Biochemist: The target is a nucleotide-binding universal stress UspA family protein.

Target sequence: MEEALPTPRSIIVGIDGSEPSRAALRYAAEIGPKLGLPVEAVVVWDYPTLAWGDAYYYPESAESLRSNAERLLAVEVERAFPAGTPAWLRTGIRQGGAAHELIDASRDAAMLVVGTRGHGGFTGLLLGSVSSSCVSHAHCPVLVVRGEASISAEETS

Starting binder: MYILVYLDGSEKRFETKEELKKEAVEIASKEGELVGIIIDKDGKPKIVLFFNPKNKDGKKLSKEEIEEIIKYFLEIFEKLRQ

Folding the sequences together gives this model.
Amino acid sequence: MEEALPTPRSIIVGIDGSEPSRAALRYAAEIGPKLGLPVEAVVVWDYPTLAWGDAYYYPESAESLRSNAERLLAVEVERAFPAGTPAWLRTGIRQGGAAHELIDASRDAAMLVVGTRGHGGFTGLLLGSVSSSCVSHAHCPVLVVRGEASISAEETS
Amino acid sequence: MYILVYLDGSEKRFETKEELKKEAVEIASKEGELVGIIIDKDGKPKIVLFFNPKNKDGKKLSKEEIEEIIKYFLEIFEKLRQ
């Protein structure tokens, strides 16, 4: 028995717990219903040594890291939808490099939504490594969203 | 106001969406350059929509595919301004 009906292509949102990723989820939640498309919030986990780039020496198991990713996803969804998870929202966990996994997921997506750390502009020169790679290599349109925290730094003047 | 953004950070402004669409299609289809469309919400540019005309499974998108993507972007732009 195969799937009875084709699954609609979704808007995929990359979630990493940062303010830009929260803004990305917020805009995806606004866009999805307006376009009649489901939204899938995705956390990508990998071993933490990627921040250094050289070696794997973290003692944590894959099961523990996956559980942390599931918890992050649940927390960010509850934060975005305190009244309850909408029927059009799906969630997913992937393992690997964040950009690689989001680009792979984009093959079956209507749109990929990511946040950016960018200071100043939303252009490609100011994109973070994940958003820059997604813009260059995704198989669907990419919506890049700037986090509100980068704007508030100007209020002290 | 309709704003086209290039990866080098430069912008080009157009009075009509038809003018922006023509330029975006030309750049993406002929030169194969990434283009972005800024969506201004609440008077602040917060969102940039991008696509890569060269990187669909290593094949260049057709002009027809590019036109459909740009039309889709402009539709999103209009819905977000509401």

Structural biologist: All structures and outcomes here are computed, not measured, with each effect judged by comparing predicted interfaces.

Biochemist: What does F50S do in the first round?

Structural biologist: The binder's Phe50, on a strand, rests against target Val135 and Val144 and forms a backbone hydrogen bond with Val142. Predicted binding is reduced, and the binder cannot be placed reliably. Serine is probably too small and polar to cover those valines.

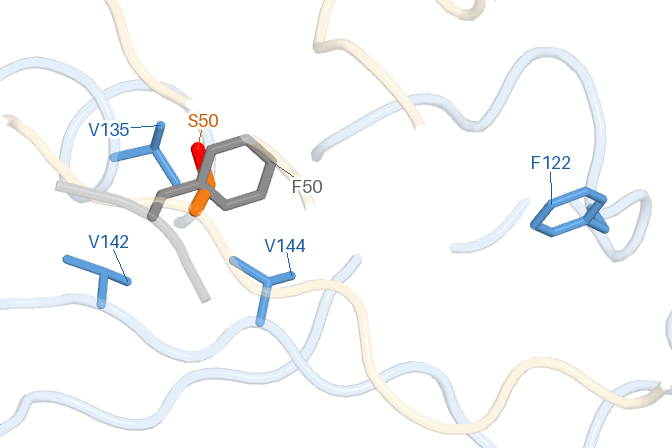
F50S near target Val135, Val142 and Val144, with the old side chain gray, the new one orange and target residues blue. Dashes in these pictures mark polar contacts in a single prediction; the text follows the consensus of the predictions, so the two can differ.

Biochemist: What about L7P, D57N and I76E together?

Structural biologist: The binder's loop residues Leu7 and Asp57 make no consistent contact, while its helical Ile76 touches target Leu35. This variant ranks lower, with an uncertain pose. A charge against leucine may be costly, but the changes cannot be separated.

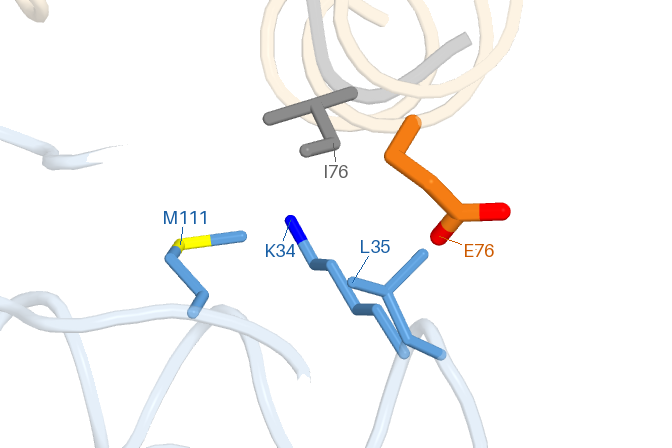
I76E, laid onto the earlier pose, near target Lys34, Leu35 and Met111.

Biochemist: And Y6P, L34K and V48T?

Structural biologist: In the binder, Tyr6 has no steady contact, loop residue Leu34 touches target Val135, and strand residue Val48 pairs its backbone with target Val144. Predicted binding is improved, so all three enter the incumbent, our running best. The new lysine touches target Val135 and Ser136 and hydrogen-bonds to Val135's backbone, which leucine's side chain cannot do. That may help, though credit is shared. Thr48 keeps the pairing, while binder Asn52 loses its bond to target Ser136.

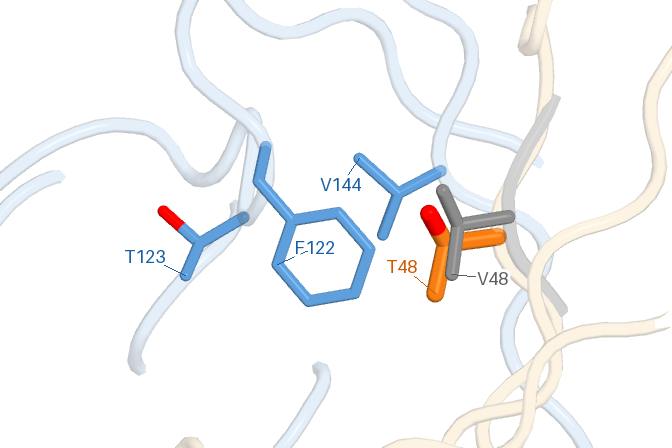
V48T near target Phe122, Thr123 and Val144.

Biochemist: How do F50L, N55L and K56L fare?

Structural biologist: The binder's Phe50 now also touches target Leu125. Its Asn55 has no regular partner, and its Lys56 grazes target His139. The set is predicted to be strongly deleterious and gives no dependable pose. Losing the aromatic ring could matter, as could making the loop greasy.

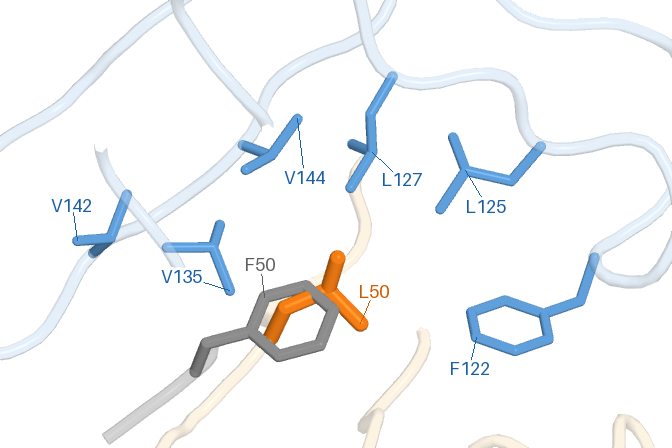
F50L near target Leu125, Val135, Val142 and Val144.

Biochemist: What happens with I3V and F77L?

Structural biologist: Neither the binder's Ile3, on a strand, nor its helical Phe77 steadily touches the target. The pair ranks lower. The replacements make no steady contact either, so the interface offers no explanation.

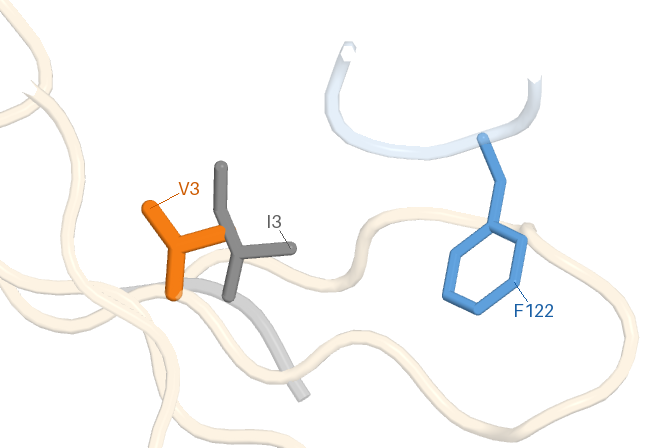
I3V near target Phe122.

Biochemist: And F50Y with F77L?

Structural biologist: Binder Phe50 lies against target Leu125, Val135 and Val144, while binder Phe77 lacks a partner. Predicted binding is greatly improved, and this becomes the incumbent. Tyr50 retains the valine contacts and backbone pairing, though not Leu125. Binder Lys34 gains a hydrogen bond to target Ala138's backbone, and binder Arg81's backbone gains one to target Tyr27. Tyrosine is the likelier contributor, since F77L also appeared in a lower-ranked pair, but neither change is tested alone.

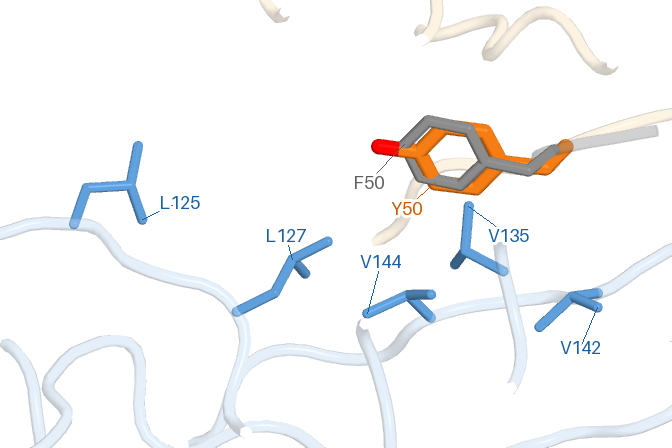
F50Y near target Leu125, Val135, Val142 and Val144.

Biochemist: What does L7P do by itself?

Structural biologist: The binder's Leu7 just brushes target Val135. The variant ranks far lower. Proline loses that contact, and both newly gained hydrogen bonds disappear. Following Pro6, another proline may distort the binder's loop.

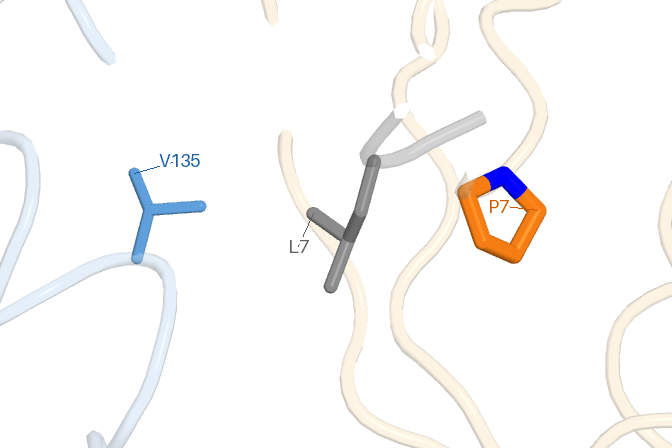
L7P near target Val135.

Biochemist: What about F73M, I76L and L80N?

Structural biologist: Binder Phe73 touches target Pro141, Ile76 touches target Leu35, and Leu80 meets the target helix at Tyr27, Glu30 and Ile31. Predicted binding is sharply reduced, and the placement becomes unreliable. Polar asparagine may suit that largely nonpolar surface poorly, although the other changes could contribute.

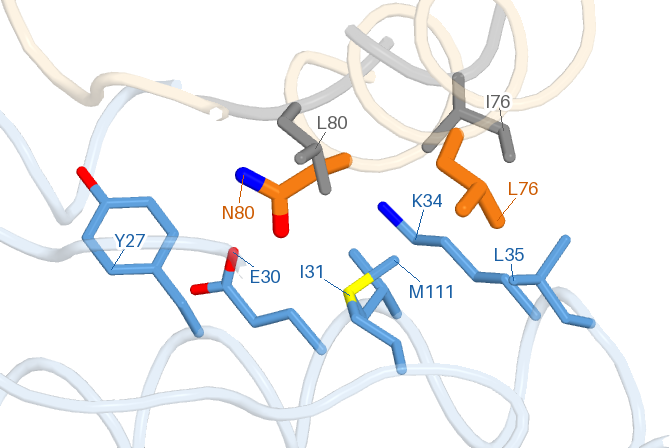
L80N and I76L near target Tyr27, Glu30, Ile31 and Leu35.

Biochemist: How about L49A and R81K?

Structural biologist: The binder's strand residue Leu49 contacts target Leu143, and its Arg81 has the backbone bond to target Tyr27. Together they are predicted to be highly deleterious. Ala49 still touches Leu143, but Lys81 loses its contact and the pose shifts, separating binder Ile47 from target Val145. Binder Lys56 gains a salt bridge with target Asp108, apparently too little to compensate. Alanine may underfill the interface.

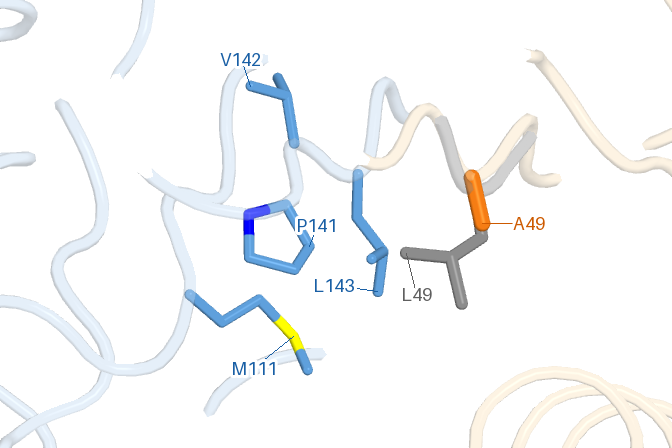
L49A near target Met111, Pro141 and Leu143.

Biochemist: And K79L?

Structural biologist: The binder's helical Lys79 only skims target Glu30 and Lys34. This change ranks much lower. Leucine settles against target Lys34, while binder Arg81 loses its bond to target Tyr27. The end of the binder's helix may be displaced.

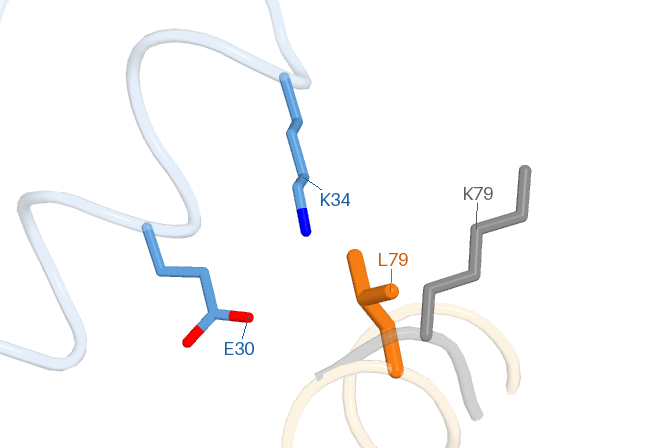
K79L near target Glu30 and Lys34.

Biochemist: What comes of T48V with Y72W?

Structural biologist: Binder Thr48 pairs with target Val144, and the binder's helical Tyr72 lightly touches target Leu35. Predicted binding is greatly reduced. Val48 keeps the pairing, and Trp72 reaches target Leu35, Ala110, Met111 and Pro141. However, binder Lys34 loses its bonds to target Val135 and Ala138, and Arg81's bond goes too. The bulky ring may gain contact at the expense of fit elsewhere, though its effect is not isolated.

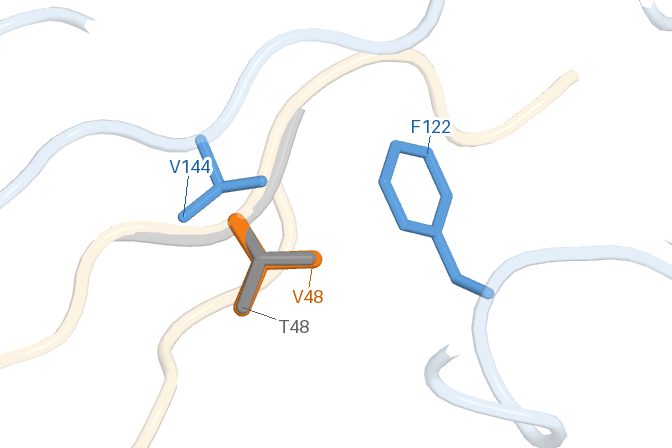
T48V near target Phe122 and Val144.

Biochemist: And P45D, K56D and Y72I?

Structural biologist: The binder's Pro45, Lys56 and Tyr72 make glancing contact with target Arg146, Arg107 and Leu35, respectively. The combination ranks far lower. Asp45 forms no salt bridge, Asp56 hydrogen-bonds to target His139, and Ile72 loses contact. The pose shifts and the same binder Lys34 and Arg81 bonds vanish, which may outweigh the gain.

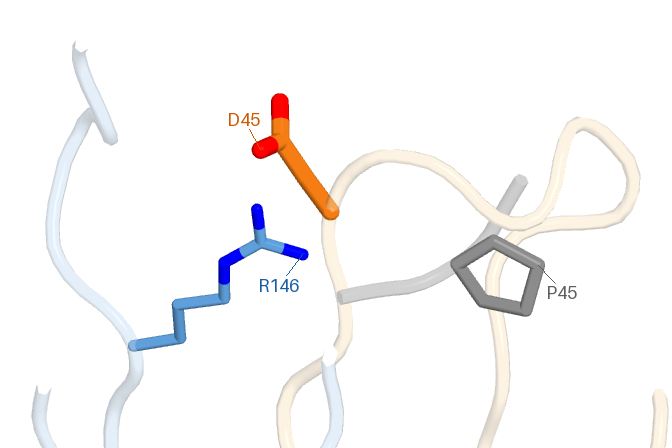
P45D near target Arg146, with the old binder laid onto the new pose.

Biochemist: What about K34L with L49T?

Structural biologist: Binder Lys34 hydrogen-bonds to the backbone of target Val135, Ser136 and Ala138, and binder Leu49 touches target Leu143. These changes are predicted to be strongly deleterious. Leu34 touches Val135 and Ser136 without those bonds, and Thr49 still meets Leu143. The binder shifts, losing its hold on target Val145 and its Arg81 bond. Either the missing amine or the smaller, more polar strand residue could be responsible.

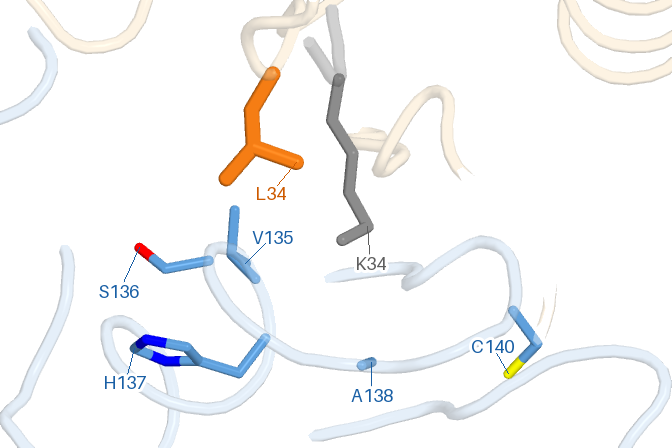
K34L near target Val135, Ser136 and Ala138.

Biochemist: How does I47L fare?

Structural biologist: The binder's strand residue Ile47 nestles against target Tyr27, Leu143 and Val145. Predicted binding is sharply reduced. Leucine misses Leu143, and binder Arg81's bond is lost. Isoleucine's branching close to the backbone probably suits both the strand and this pocket.

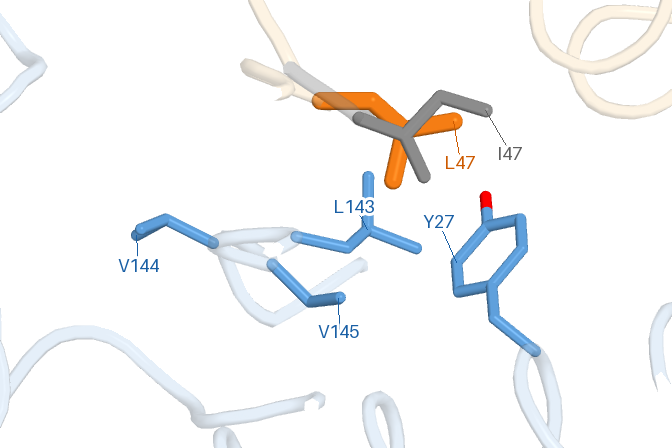
I47L near target Tyr27, Leu143 and Val145.

Biochemist: And K79M?

Structural biologist: Binder Lys79, again, lies at the edge of target Glu30 and Lys34. The change is predicted to be roughly neutral, so the incumbent stays. Methionine touches target Lys34, as leucine did, but preserves Arg81's bond, while binder Lys34 loses its packing against target Val135. A flexible, unbranched chain may matter more than charge at position 79.

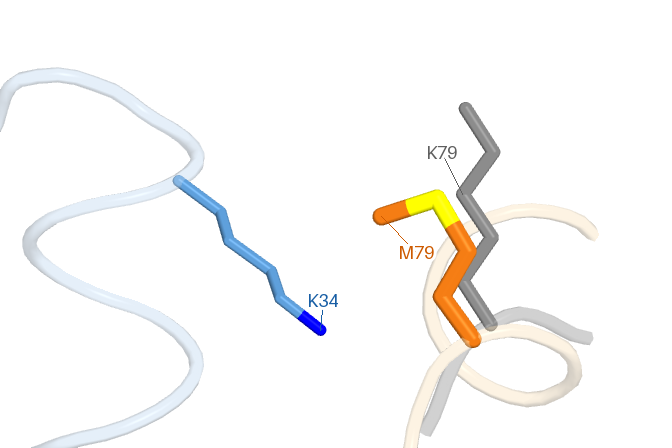
K79M near target Lys34.

Biochemist: What does K46L do?

Structural biologist: The binder's loop residue Lys46 pairs its backbone with target Arg146 and forms a salt bridge with target Glu148. The variant ranks far lower, without a trustworthy pose. Leucine cannot offer that charge, which may matter beside the target's acidic tail.

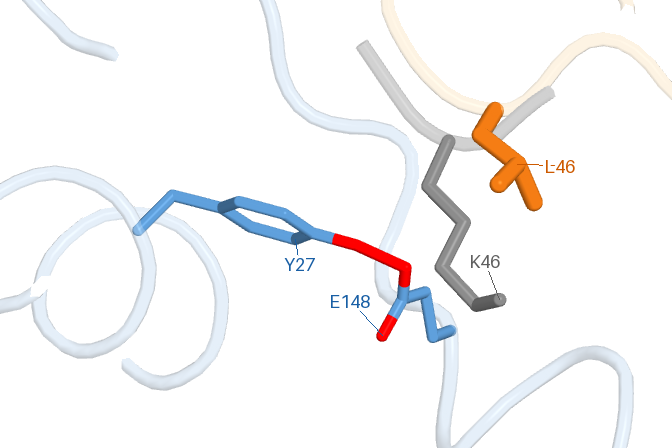
K46L near target Tyr27 and Glu148.

Biochemist: And Y72L?

Structural biologist: Binder Tyr72 has only its slight contact with target Leu35. Predicted binding is greatly reduced. Leucine loses that contact, and binder Arg81's bond disappears. So small a contact hardly explains the drop, so tyrosine may also help position the binder's helix.

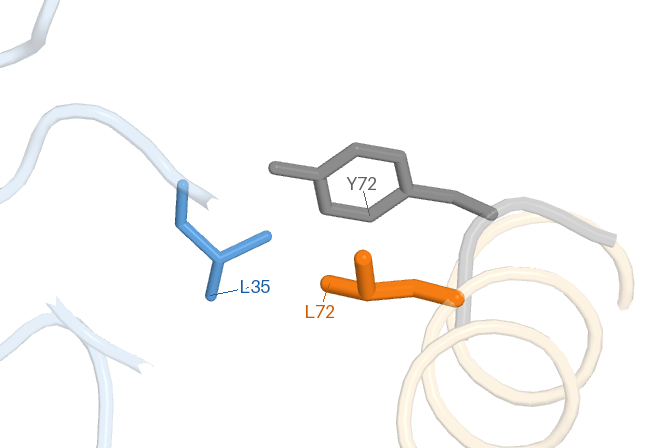
Y72L near target Leu35.

Biochemist: What about T48I?

Structural biologist: Binder Thr48 contributes only its backbone pairing with target Val144. The change is predicted to be beneficial and joins the incumbent. Isoleucine keeps the pairing and adds side-chain contact with target Leu125 and Val144, probably because it reaches farther than threonine or valine. Binder Pro45 also meets target Thr123, although binder Lys34 gives up its bond to target Ser136.

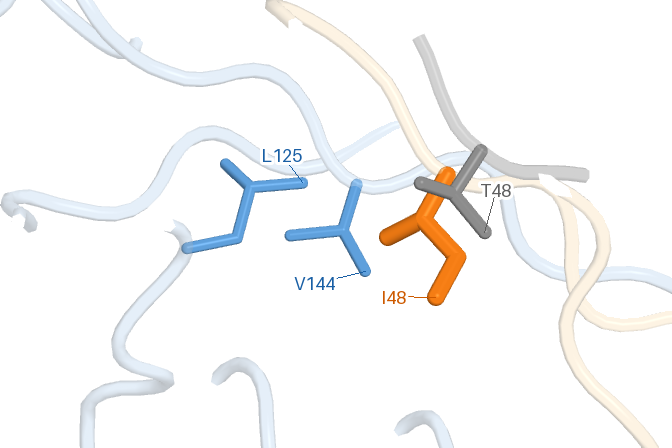
T48I near target Leu125 and Val144.

Biochemist: And L7V, K46F and L80K?

Structural biologist: Binder Leu7 grazes target Val135, Lys46 pairs with target Arg146 and now touches Ile151, and Leu80 lies against target Tyr27, Glu30 and Ile31. The trio ranks far lower, and its pose is uncertain. Removing one charge and placing another against a largely nonpolar patch could both hurt.

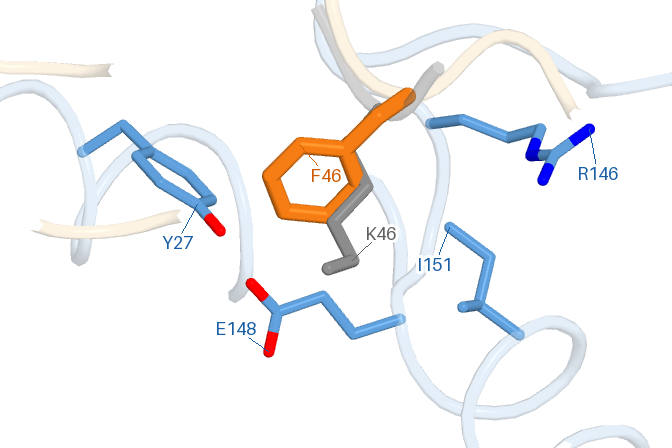
K46F near target Tyr27, Arg146, Glu148 and Ile151.

Biochemist: Which design comes out best, and what does this target want?

Structural biologist: The incumbent carrying Y6P, L34K, V48I, F50Y and F77L ranks far higher than the start, with a confidently predicted interface.

Final binder: MYILVPLDGSEKRFETKEELKKEAVEIASKEGEKVGIIIDKDGKPKIILYFNPKNKDGKKLSKEEIEEIIKYFLEILEKLRQ

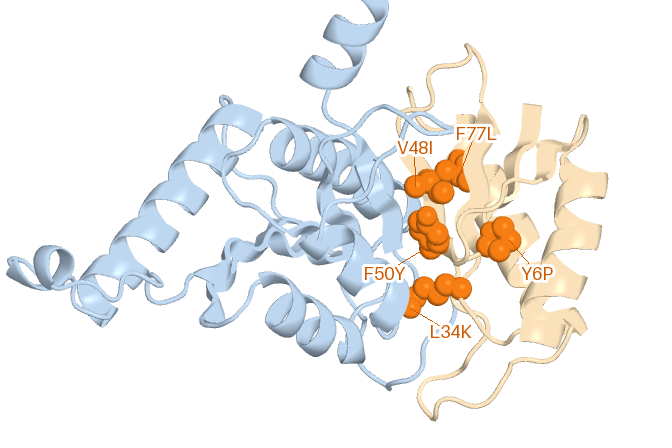
The final complex, with the target pale blue, the binder pale orange and side chains that differ from the start as orange spheres.

Structural biologist: The predictions favor binder residues 46 to 50 pairing along the target strand from Val142 to Arg146. They prefer lysine at 46, isoleucine at 47 and 48, and, less certainly, leucine at 49 and an aromatic at 50, with tyrosine in the best design. Binder Lys34 supplies hydrogen bonds to the target backbone around Val135 and Ala138.

Alongside, the binder's Tyr72, Phe73, Ile76 and Leu80 cover target Leu35, Pro141 and Ile31 with aromatic and nonpolar side chains. Position 79 takes lysine or methionine. Many lower-ranked variants lose binder Arg81's backbone bond to target Tyr27, so it may signal a good fit.

The predictions disfavor proline at binder position 7, serine at 50, and leucine at 46, 47, 72 or 79. Combined changes also caution against polar residues at 76 and 80, and against extra contacts that disturb the existing hydrogen bonds.